Engineer: What is the target?

Analyst: It is an oxidoreductase-like domain-containing protein from Betaproteobacteria, possibly just one domain of it. The site is mostly helical, combining hydrophobic side chains with charged and polar ones.

Engineer: Here is the target sequence: MDGATAQAMFAVLQQRAAALGITLRNPPPEPTTCCGRGCNGCVWEGFLSAAEYWRQEALLQLQD

And here is the starting antibody Fv: VH: QVQLVQSGAEVKKPGSSVKVSCKASGYNFVYSLIHWVRQAPGQGLEWMGVIEPIFGEADYNQRFKGRVTITADESTSTAYMELSSLRSEDTAVYYCARANLRHLSLDYWGQGTLVTVSS VL: DIVMTQTPLSLSVTPGQPASISCRSSRSYLDLFGNIPLHWYLQKPGQSPQLLIYKISNRDIGVPDRFSGSGSGTDFTLKISRVEAEDVGVYYCSQGAWRSSTFGQGTKLEIK

Modelled complex:
């Protein structure tokens, strides 16, 4: 999953939640800096892991 | 009540493909995951893969790599499992099951679909 | 990969007597809440599997209280305090994950 795919996923689940009157947490903010190893370094791994965690929490709420 | 209703039994020749359907009702299909599990005669349960219907994303057991395709159709609340290049050892009952996301358990199962592969 | 190992693979029990099934996982997996998603399923003769116990010790709805689950880490146990004829079938332990499930080999319970 890359940053554009993560942002698209956030939008889809936020729209579905809004249609059901469900409030989701804010998704994790996308990194604005690199850790000196390019834009695919450790800060991006942290963001993408947080995005997957957010995805799972959102689906859990929407299943209910 | 949650129900998963699968397509009927099939008899196939080696080398062909089979596509089993699993129609869900009684819950919001798109916000849960559907797992596929098979059971060869006299054998235990073997996990095949999973679909996340809202994004159409599937993951597979590596043992089936390249032979299994799992899909979902939100408009009909139906999941599909297609197994290609069939062999006699693929003779089994194929189950779909719904994930309970709070527990990560398979809380509702389809009735099973017998696929027999014989020459 | 998680490997689930059940013992015994077969039990023959006199009605009214207790039964115990062990399940060991090769490693732990934790869900979003820090819990081990370890479950037990029962497959009665000619039927689909059905959820019996979820998250180690929680009975699914309609499951009699003679069924109890316990364990921690990688070692888990299903107990039936008094076996009844309707308990016949194959019992599977399973460790769930968000995008997968792993099953033990199954334990066949029969009545003597």
């Amino acid at each position: 999953m890359d940053g554009a795919t993560a942002q698209a996923m956030f939008a889809v689940l936020q729209q579905r939640a809004a249609a059901l009157g469900i409030t989701l947490r804010n998704p994790p903010p996308e990194p604005t800096t690199c850790c000196g190893r390019g834009c695919n370094g450790c800060v991006w791994e942290g963001f993408l892991s947080a995005a997957e965690y957010w995805r799972q929490e959102a689906l859990l709420q929407l299943q209910d | 009540q949650v129900q998963l209703v699968q397509s009927g039994a099939e008899v196939k020749k080696p080398g062909s493909s089979v596509k089993v359907s699993c129609k869900a009702s009684g819950y919001n299909f798109v916000y849960s995951l559907i797992h596929w599990v098979r059971q060869a005669p006299g054998q235990g349960l073997e996990w095949m893969g999973v679909i996340e219907p809202i994004f159409g994303e599937a993951d597979y057991n590596q043992r089936f790599k390249g032979r299994v395709t799992i899909t979902a159709d939100e408009s009909t609340s139906t999941a599909y499992m297609e197994l290609s290049s069939l062999r006699s050892e693929d003779t089994a009952v194929y189950y779909c099951a719904r994930a309970n996301l709070r527990h990560l358990s398979l809380d509702y199962w389809g009735q099973g679909t017998l696929v027999t592969v014989s020459s | 990969d998680i490997v689930m190992t059940q013992t015994p693979l077969s039990l023959s029990v006199t009605p009214g007597q207790p039964a115990s099934i062990s399940c060991r996982s090769s490693r732990s997996y934790l869900d979003l809440f820090g819990n081990i998603p370890l479950h037990w399923y029962l497959q009665k003769p000619g039927q689909s599997p059905q959820l019996l116990i979820y998250k180690i010790s929680n009975r699914d709805i309609g499951v009699p209280d003679r069924f109890s689950g316990s364990g921690s880490g990688t070692d888990f146990t299903l107990k039936i305090s008094r076996v009844e004829a309707e308990d016949v079938g194959v019992y599977y332990c399973s460790q769930g994950a968000w995008r997968s499930s792993t099953f033990g080999q199954g334990t066949k319970l029969e009545i003597k």

Where do they meet?

Analyst: All structures and outcomes here are computed, so any statement about binding is a prediction from a modeled interface. Numbering runs sequentially along each chain, and antibody residues carry VH or VL.

The site spans target M9 to L20 and E52 to D64. VH Y31, I54 and F55 cover the first stretch, while CDR-H3 and the VL loops meet the second. VH E52 and E57 form salt bridges with target R55, and framework VH E74 pairs with target R16. This design is our first template, meaning the best so far, against which each step is compared.

Engineer: The first step is VH V30I/S32G/F55Y. What happens?

Analyst: It ranks about the same, and the template stays. The pose changes, though. VH F55 in CDR-H2 lies against target M9, V12, L13 and R55, whereas the tyrosine meets target R25 and hydrogen-bonds to the N26 backbone. In CDR-H1, VH I30 reaches target P29, and VH G32 loses the serine's hydrogen bond to target Q63. No single mutation can be blamed for the move.

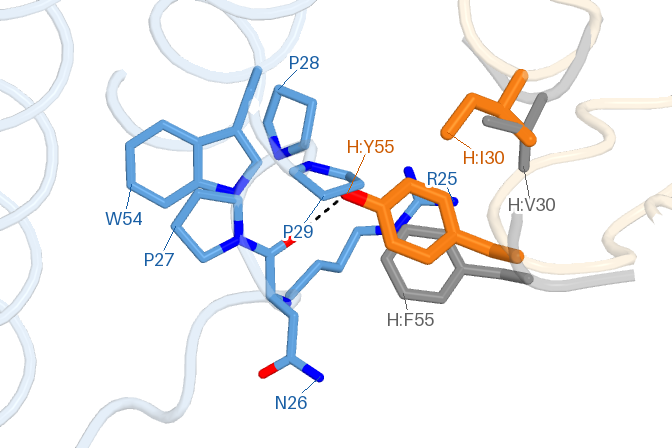
VH F55Y and V30I near target R25, N26 and P29, with the old binder laid onto the new pose, old side chains gray, new ones orange and target residues blue. In every panel, a dashed line is a polar contact in that particular model; the text goes by what most predictions agree on, which may be fewer bonds.

Engineer: What about VH R102P?

Analyst: Computed binding goes down sharply. This CDR-H3 arginine rests against target L60 and forms a salt bridge with D64, and the variant has no reliable pose. Proline removes the charge and restricts the backbone, either of which could unsettle the loop.

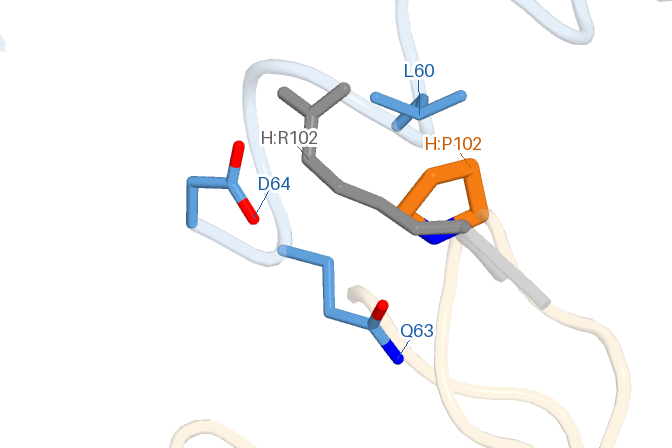
VH R102P laid onto the earlier pose, beside target L60, Q63 and D64.

Engineer: And VH S32D?

Analyst: It underperforms in silico. The serine's hydrogen bond to target Q63 gives way to an uncertain placement of the whole antibody. Aspartate is larger and charged, which may suit this spot near the target's acidic end poorly.

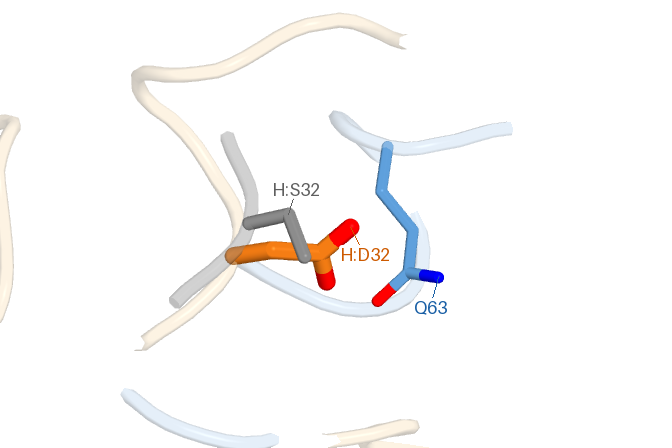
VH S32D beside target Q63.

Engineer: How does VH L101M fare?

Analyst: Computed binding is essentially unchanged, so the template keeps leucine. Both side chains lie against target L59, L60 and Q63 from CDR-H3, with a backbone hydrogen bond to Q63. VH Y31 gains contact with target L59, and VL W98 with target E52 and R55, to no clear benefit. Either hydrophobic side chain seems to fit.

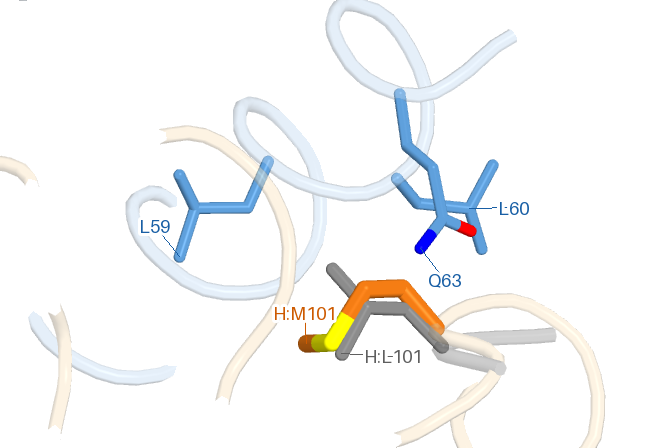
VH L101M with target L59, L60 and Q63.

Engineer: Next is VH F55H/E57D/L101V/R102K.

Analyst: That ranks far worse, and no dependable pose emerges. The swaps look conservative, but histidine is more polar than the phenylalanine covering target M9, V12 and L13, and valine has less reach toward L59 and L60. Aspartate and lysine keep their charges while altering the geometry for pairing with target R55 and D64. Their separate costs are unknown.

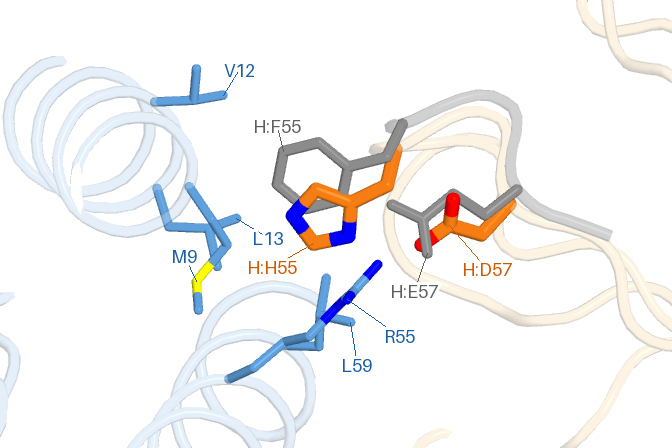
VH F55H and E57D laid onto the earlier pose, near target M9, V12, L13, R55 and L59.

Engineer: What does VH E57Q do?

Analyst: It is computed to be neutral, and the template stands. The CDR-H2 salt bridge to target R55 becomes a hydrogen bond. A polar partner appears sufficient here, perhaps because VH E52 still supplies a negative charge.

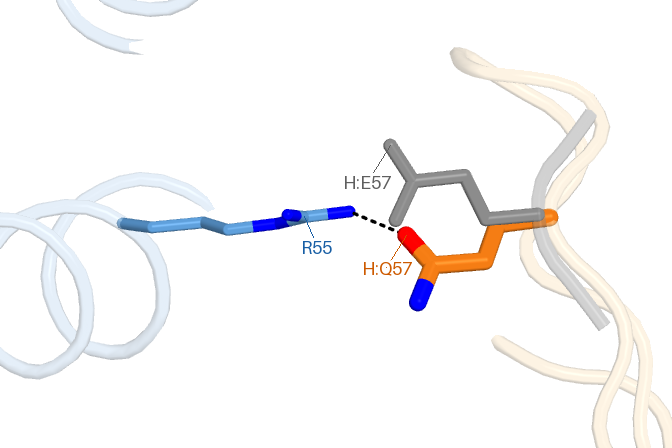
VH E57Q beside target R55.

Engineer: Now VH S32T with VL L32E/W98S?

Analyst: The combination is computed to be strongly unfavorable, leaving the pose unresolved. In the template, VL L32 in CDR-L1 touches target Y53 and Q56, and VL W98 in CDR-L3 covers target Q56 and L59. Replacing them with a charged residue and a small polar one plausibly strips away useful packing. Threonine could also crowd target Q63.

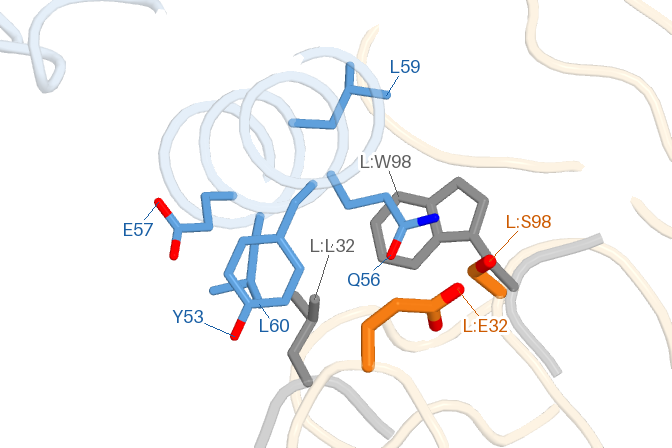
VL L32E and W98S laid onto the earlier pose, near target Y53, Q56 and L59.

Engineer: And VH Y31I?

Analyst: Computed binding goes down. The CDR-H1 tyrosine spans target R16, L20 and L62, while isoleucine touches L59, L62 and Q63 and loses the first helix. A ring's reach across both stretches probably matters.

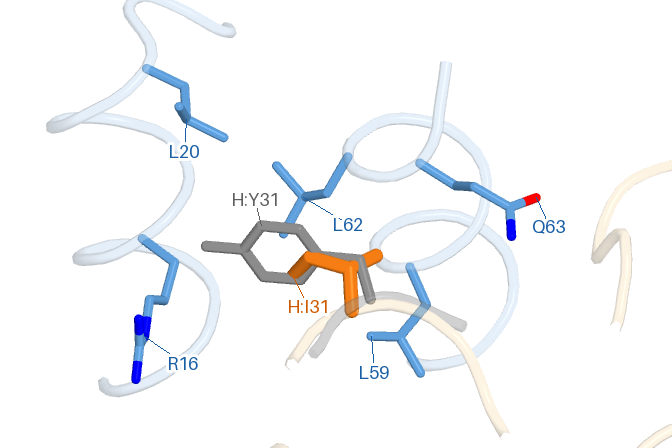
VH Y31I among target R16, L20, L59, L62 and Q63.

Engineer: What comes of VH Y31F/L101M with VL L32Y?

Analyst: It outperforms the template in silico and replaces it. VH F31 keeps the tyrosine's contacts and adds target L13 and L59, a leucine-rich setting that should suit a ring without a hydroxyl. VH M101 adds a backbone hydrogen bond to target Q56, and VL Y32 touches target E52 and Y53, where leucine met Y53 and Q56.

VH N28 also gains hydrogen bonds to the backbone of target L62 and Q63, while VH R102 loses its salt bridge to target D64, so that pairing appears dispensable. VH L101M alone is neutral, which points toward the other mutations or the combination.

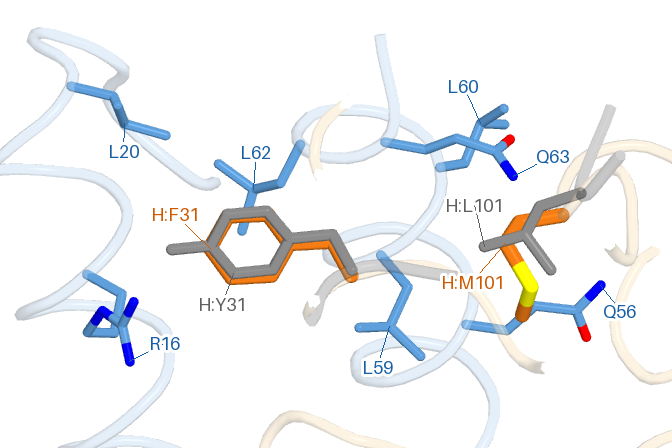
VH Y31F and L101M with target R16, L20, Q56, L59, L60, L62 and Q63.

Engineer: From there, VL W98F?

Analyst: Computed binding goes up, and this becomes the template. Phenylalanine preserves the contacts with target R55, Q56 and L59 but gives up tryptophan's hydrogen bond to target E52. VL Y32 also loses touch with target Y53. The smaller ring may fit more easily, though the contacts alone do not explain the gain.

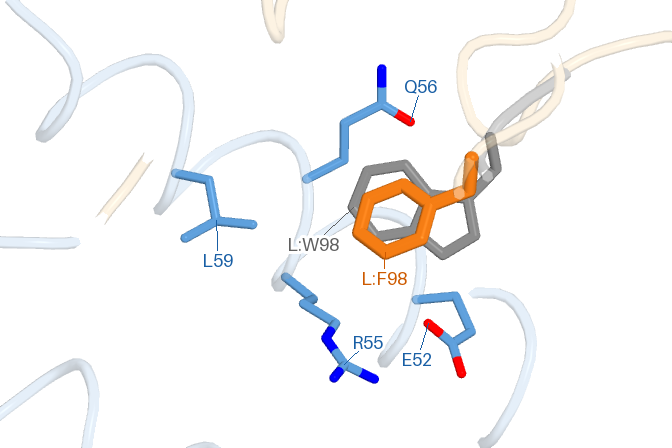
VL W98F with target E52, R55, Q56 and L59.

Engineer: What about VL Y32L?

Analyst: The return to leucine ranks worse, so tyrosine stays. Leucine keeps target E52 and adds Y53, yet VH N28 loses its grip on target Q63, and VH R98 loses a salt bridge to target D64. The tyrosine may help seat the whole Fv, including those distant contacts.

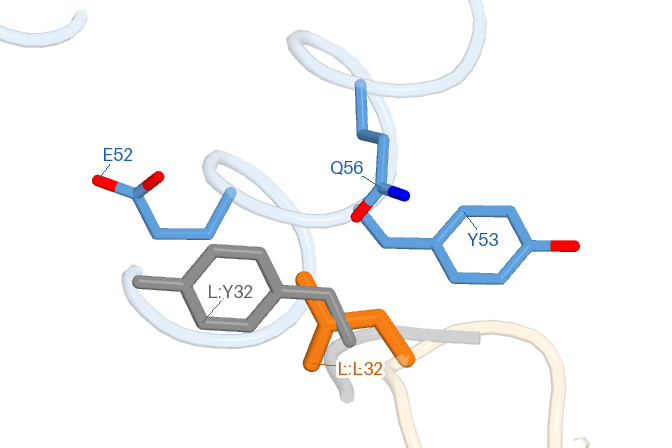
VL Y32L near target E52, Y53 and Q56.

Engineer: And VH N100L with VL Y32L/F98L?

Analyst: It underperforms badly in silico. VL L98 retains target Q56 but loses R55 and L59, and VH F31 loses target L13. Closer contact from VH L100 in CDR-H3 to target Q63, and from VL L32 to target Y53 and Q56, does not compensate. The drop exceeds that of VL Y32L alone, and losing the ring at VL 98 is one plausible reason.

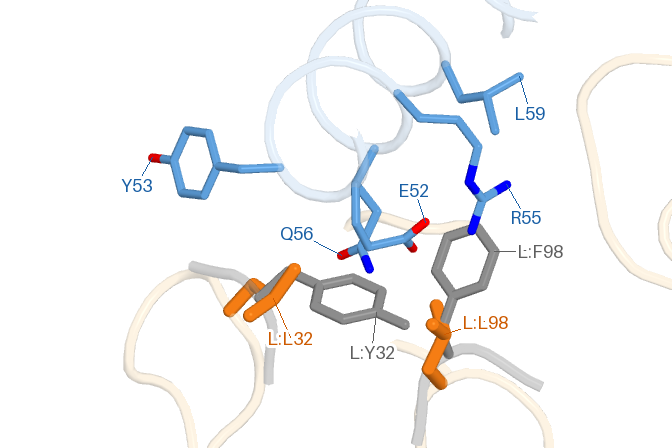
VL Y32L and F98L with target E52, Y53, R55, Q56 and L59.

Engineer: How about VH F31Y/F55Y/M101L with VL Y32L?

Analyst: Computed binding falls steeply, and the antibody adopts another pose. VH Y31 leaves the leucine-rich patch for target P29, G46, F47 and A50. VH L101 moves to target S49, A50 and Y53, and VL L32 to target Y53, Q56 and L60. VH Y55 again meets target R25 and N26. Both variants carrying it relocate, hinting that its hydroxyl disfavors the hydrophobic patch, although it never appears alone.

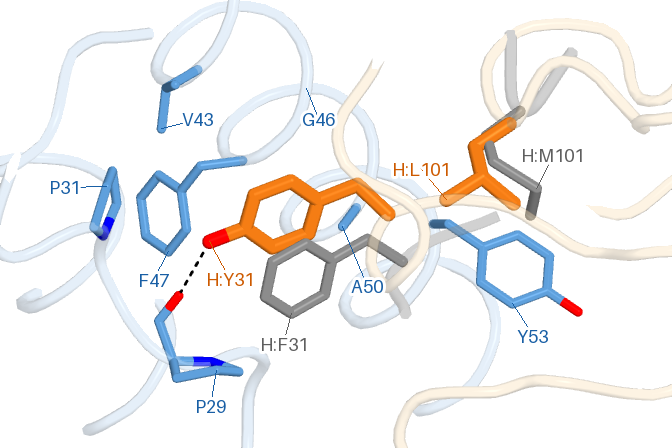
VH F31Y and M101L near target P29, G46, F47, A50 and Y53, with the old binder laid onto the new pose.

Engineer: Next comes VH I34L with VL P37S/D60S/S101D.

Analyst: This set is computed to be favorable and is carried forward as the template. These positions, in CDR-H1, L1, L2 and L3 respectively, make no lasting target contact before or after. However, VL D31 and the VL Y32 backbone now hydrogen-bond to target Q56, while VH L104 draws away from it. An indirect adjustment of the loops is plausible, with no mutation individually credited.

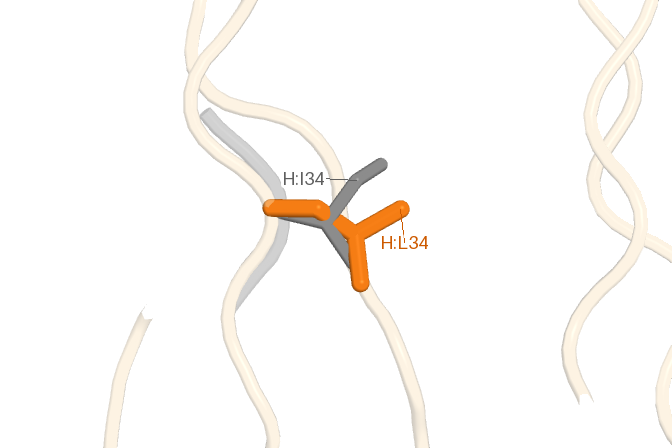
VH I34L, with no target residue close enough to be drawn.

Engineer: What happens with VH Y27N/M101W and VL Y32K?

Analyst: They rank much worse. VH W101 still covers target L59, L60 and Q63, but both it and VL K32 lose their backbone hydrogen bonds to target Q56. VH S32 lets go of target Q63, and VH F55 of target R55, although VH R102 gains a salt bridge to target E57. VH 27 in CDR-H1 is peripheral with either side chain. Tryptophan's bulk or the missing VL tyrosine may disturb the fit.

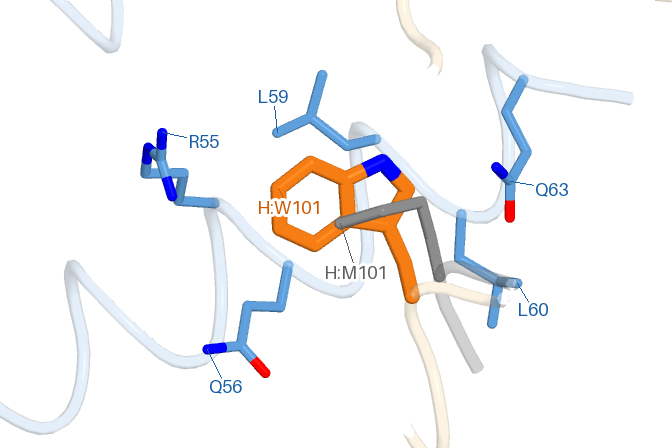
VH M101W with target R55, Q56, L59, L60 and Q63.

Engineer: And VL F33Y?

Analyst: Computed binding goes down by a large margin. This CDR-L1 phenylalanine lies across target Y53, Q56, E57 and L60, whereas tyrosine keeps only Y53, adding a hydrogen bond to it. VL D31 loses target Q56, and VL Y32 slides from target E52 toward A50 and Y53. Accommodating the hydroxyl seems to displace the loop.

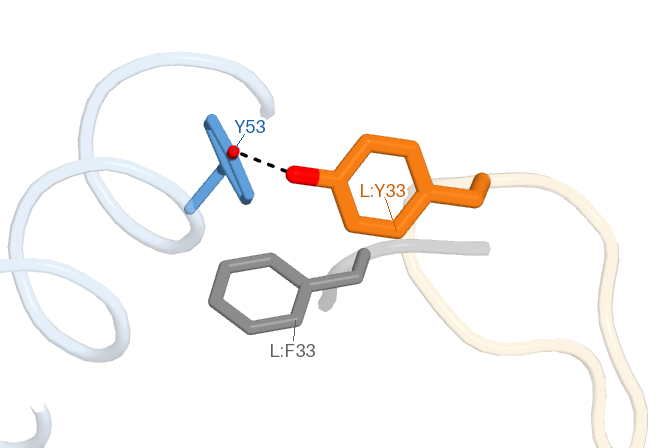
VL F33Y beside target Y53, with the old binder laid onto the new pose.

Engineer: What about VH Y27E/S32P/L104D with VL F98T?

Analyst: The variant strongly underperforms in silico and has no trustworthy pose. Proline removes the VH S32 hydroxyl beside target Q63, and threonine removes the VL ring over target R55, Q56 and L59. VH 27 and 104, which only graze the target, become acidic. Any of these could contribute.

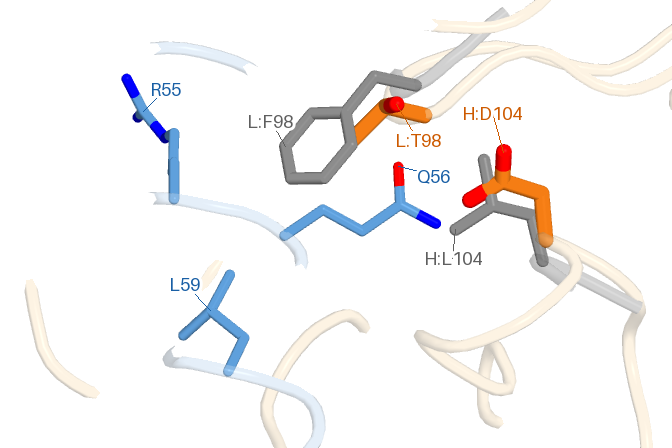
VL F98T and VH L104D laid onto the earlier pose, near target R55, Q56 and L59.

Engineer: Which design is best overall?

Analyst: The one carrying VH Y31F/I34L/L101M and VL L32Y/P37S/D60S/W98F/S101D. It ranks far better than the start, with a confidently predicted interface.

Its sequence is: VH: QVQLVQSGAEVKKPGSSVKVSCKASGYNFVFSLLHWVRQAPGQGLEWMGVIEPIFGEADYNQRFKGRVTITADESTSTAYMELSSLRSEDTAVYYCARANMRHLSLDYWGQGTLVTVSS VL: DIVMTQTPLSLSVTPGQPASISCRSSRSYLDYFGNISLHWYLQKPGQSPQLLIYKISNRSIGVPDRFSGSGSGTDFTLKISRVEAEDVGVYYCSQGAFRSDTFGQGTKLEIK

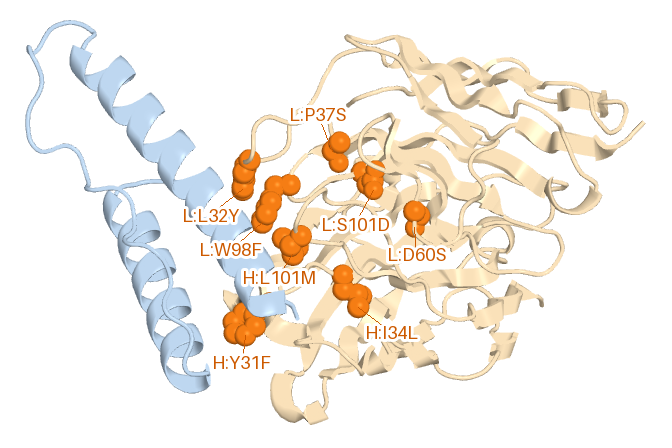
The final complex, with the target pale blue, the binder pale orange and side chains that differ from the start as orange spheres.

Engineer: So what does this target want from a binder?

Analyst: The predictions favor aromatic cover along its helices: VH F31 across target L13, R16, L20, L59 and L62, VH F55 over target M9, V12 and L13, VL F33 between target Y53 and L60, and VL F98 over target R55, Q56 and L59. Tyrosine is preferred to leucine at VL 32, and methionine or leucine suits VH 101.

Polar contacts complete the modeled interface. Target Q63 is held by VH N28, S32 and the CDR-H3 backbone, and target Q56 by VL D31 and the backbones of VL Y32 and VH M101. VH E52, E74 and R98 pair with target R55, R16 and D64 respectively, while VH 57 accepts glutamate or glutamine.

The predictions disfavor proline at VH 102, aspartate at VH 32, isoleucine at VH 31 and tyrosine at VL 33. Less certainly, since the evidence comes from combinations, they also argue against a more polar ring at VH 55 or a nonaromatic side chain at VL 98.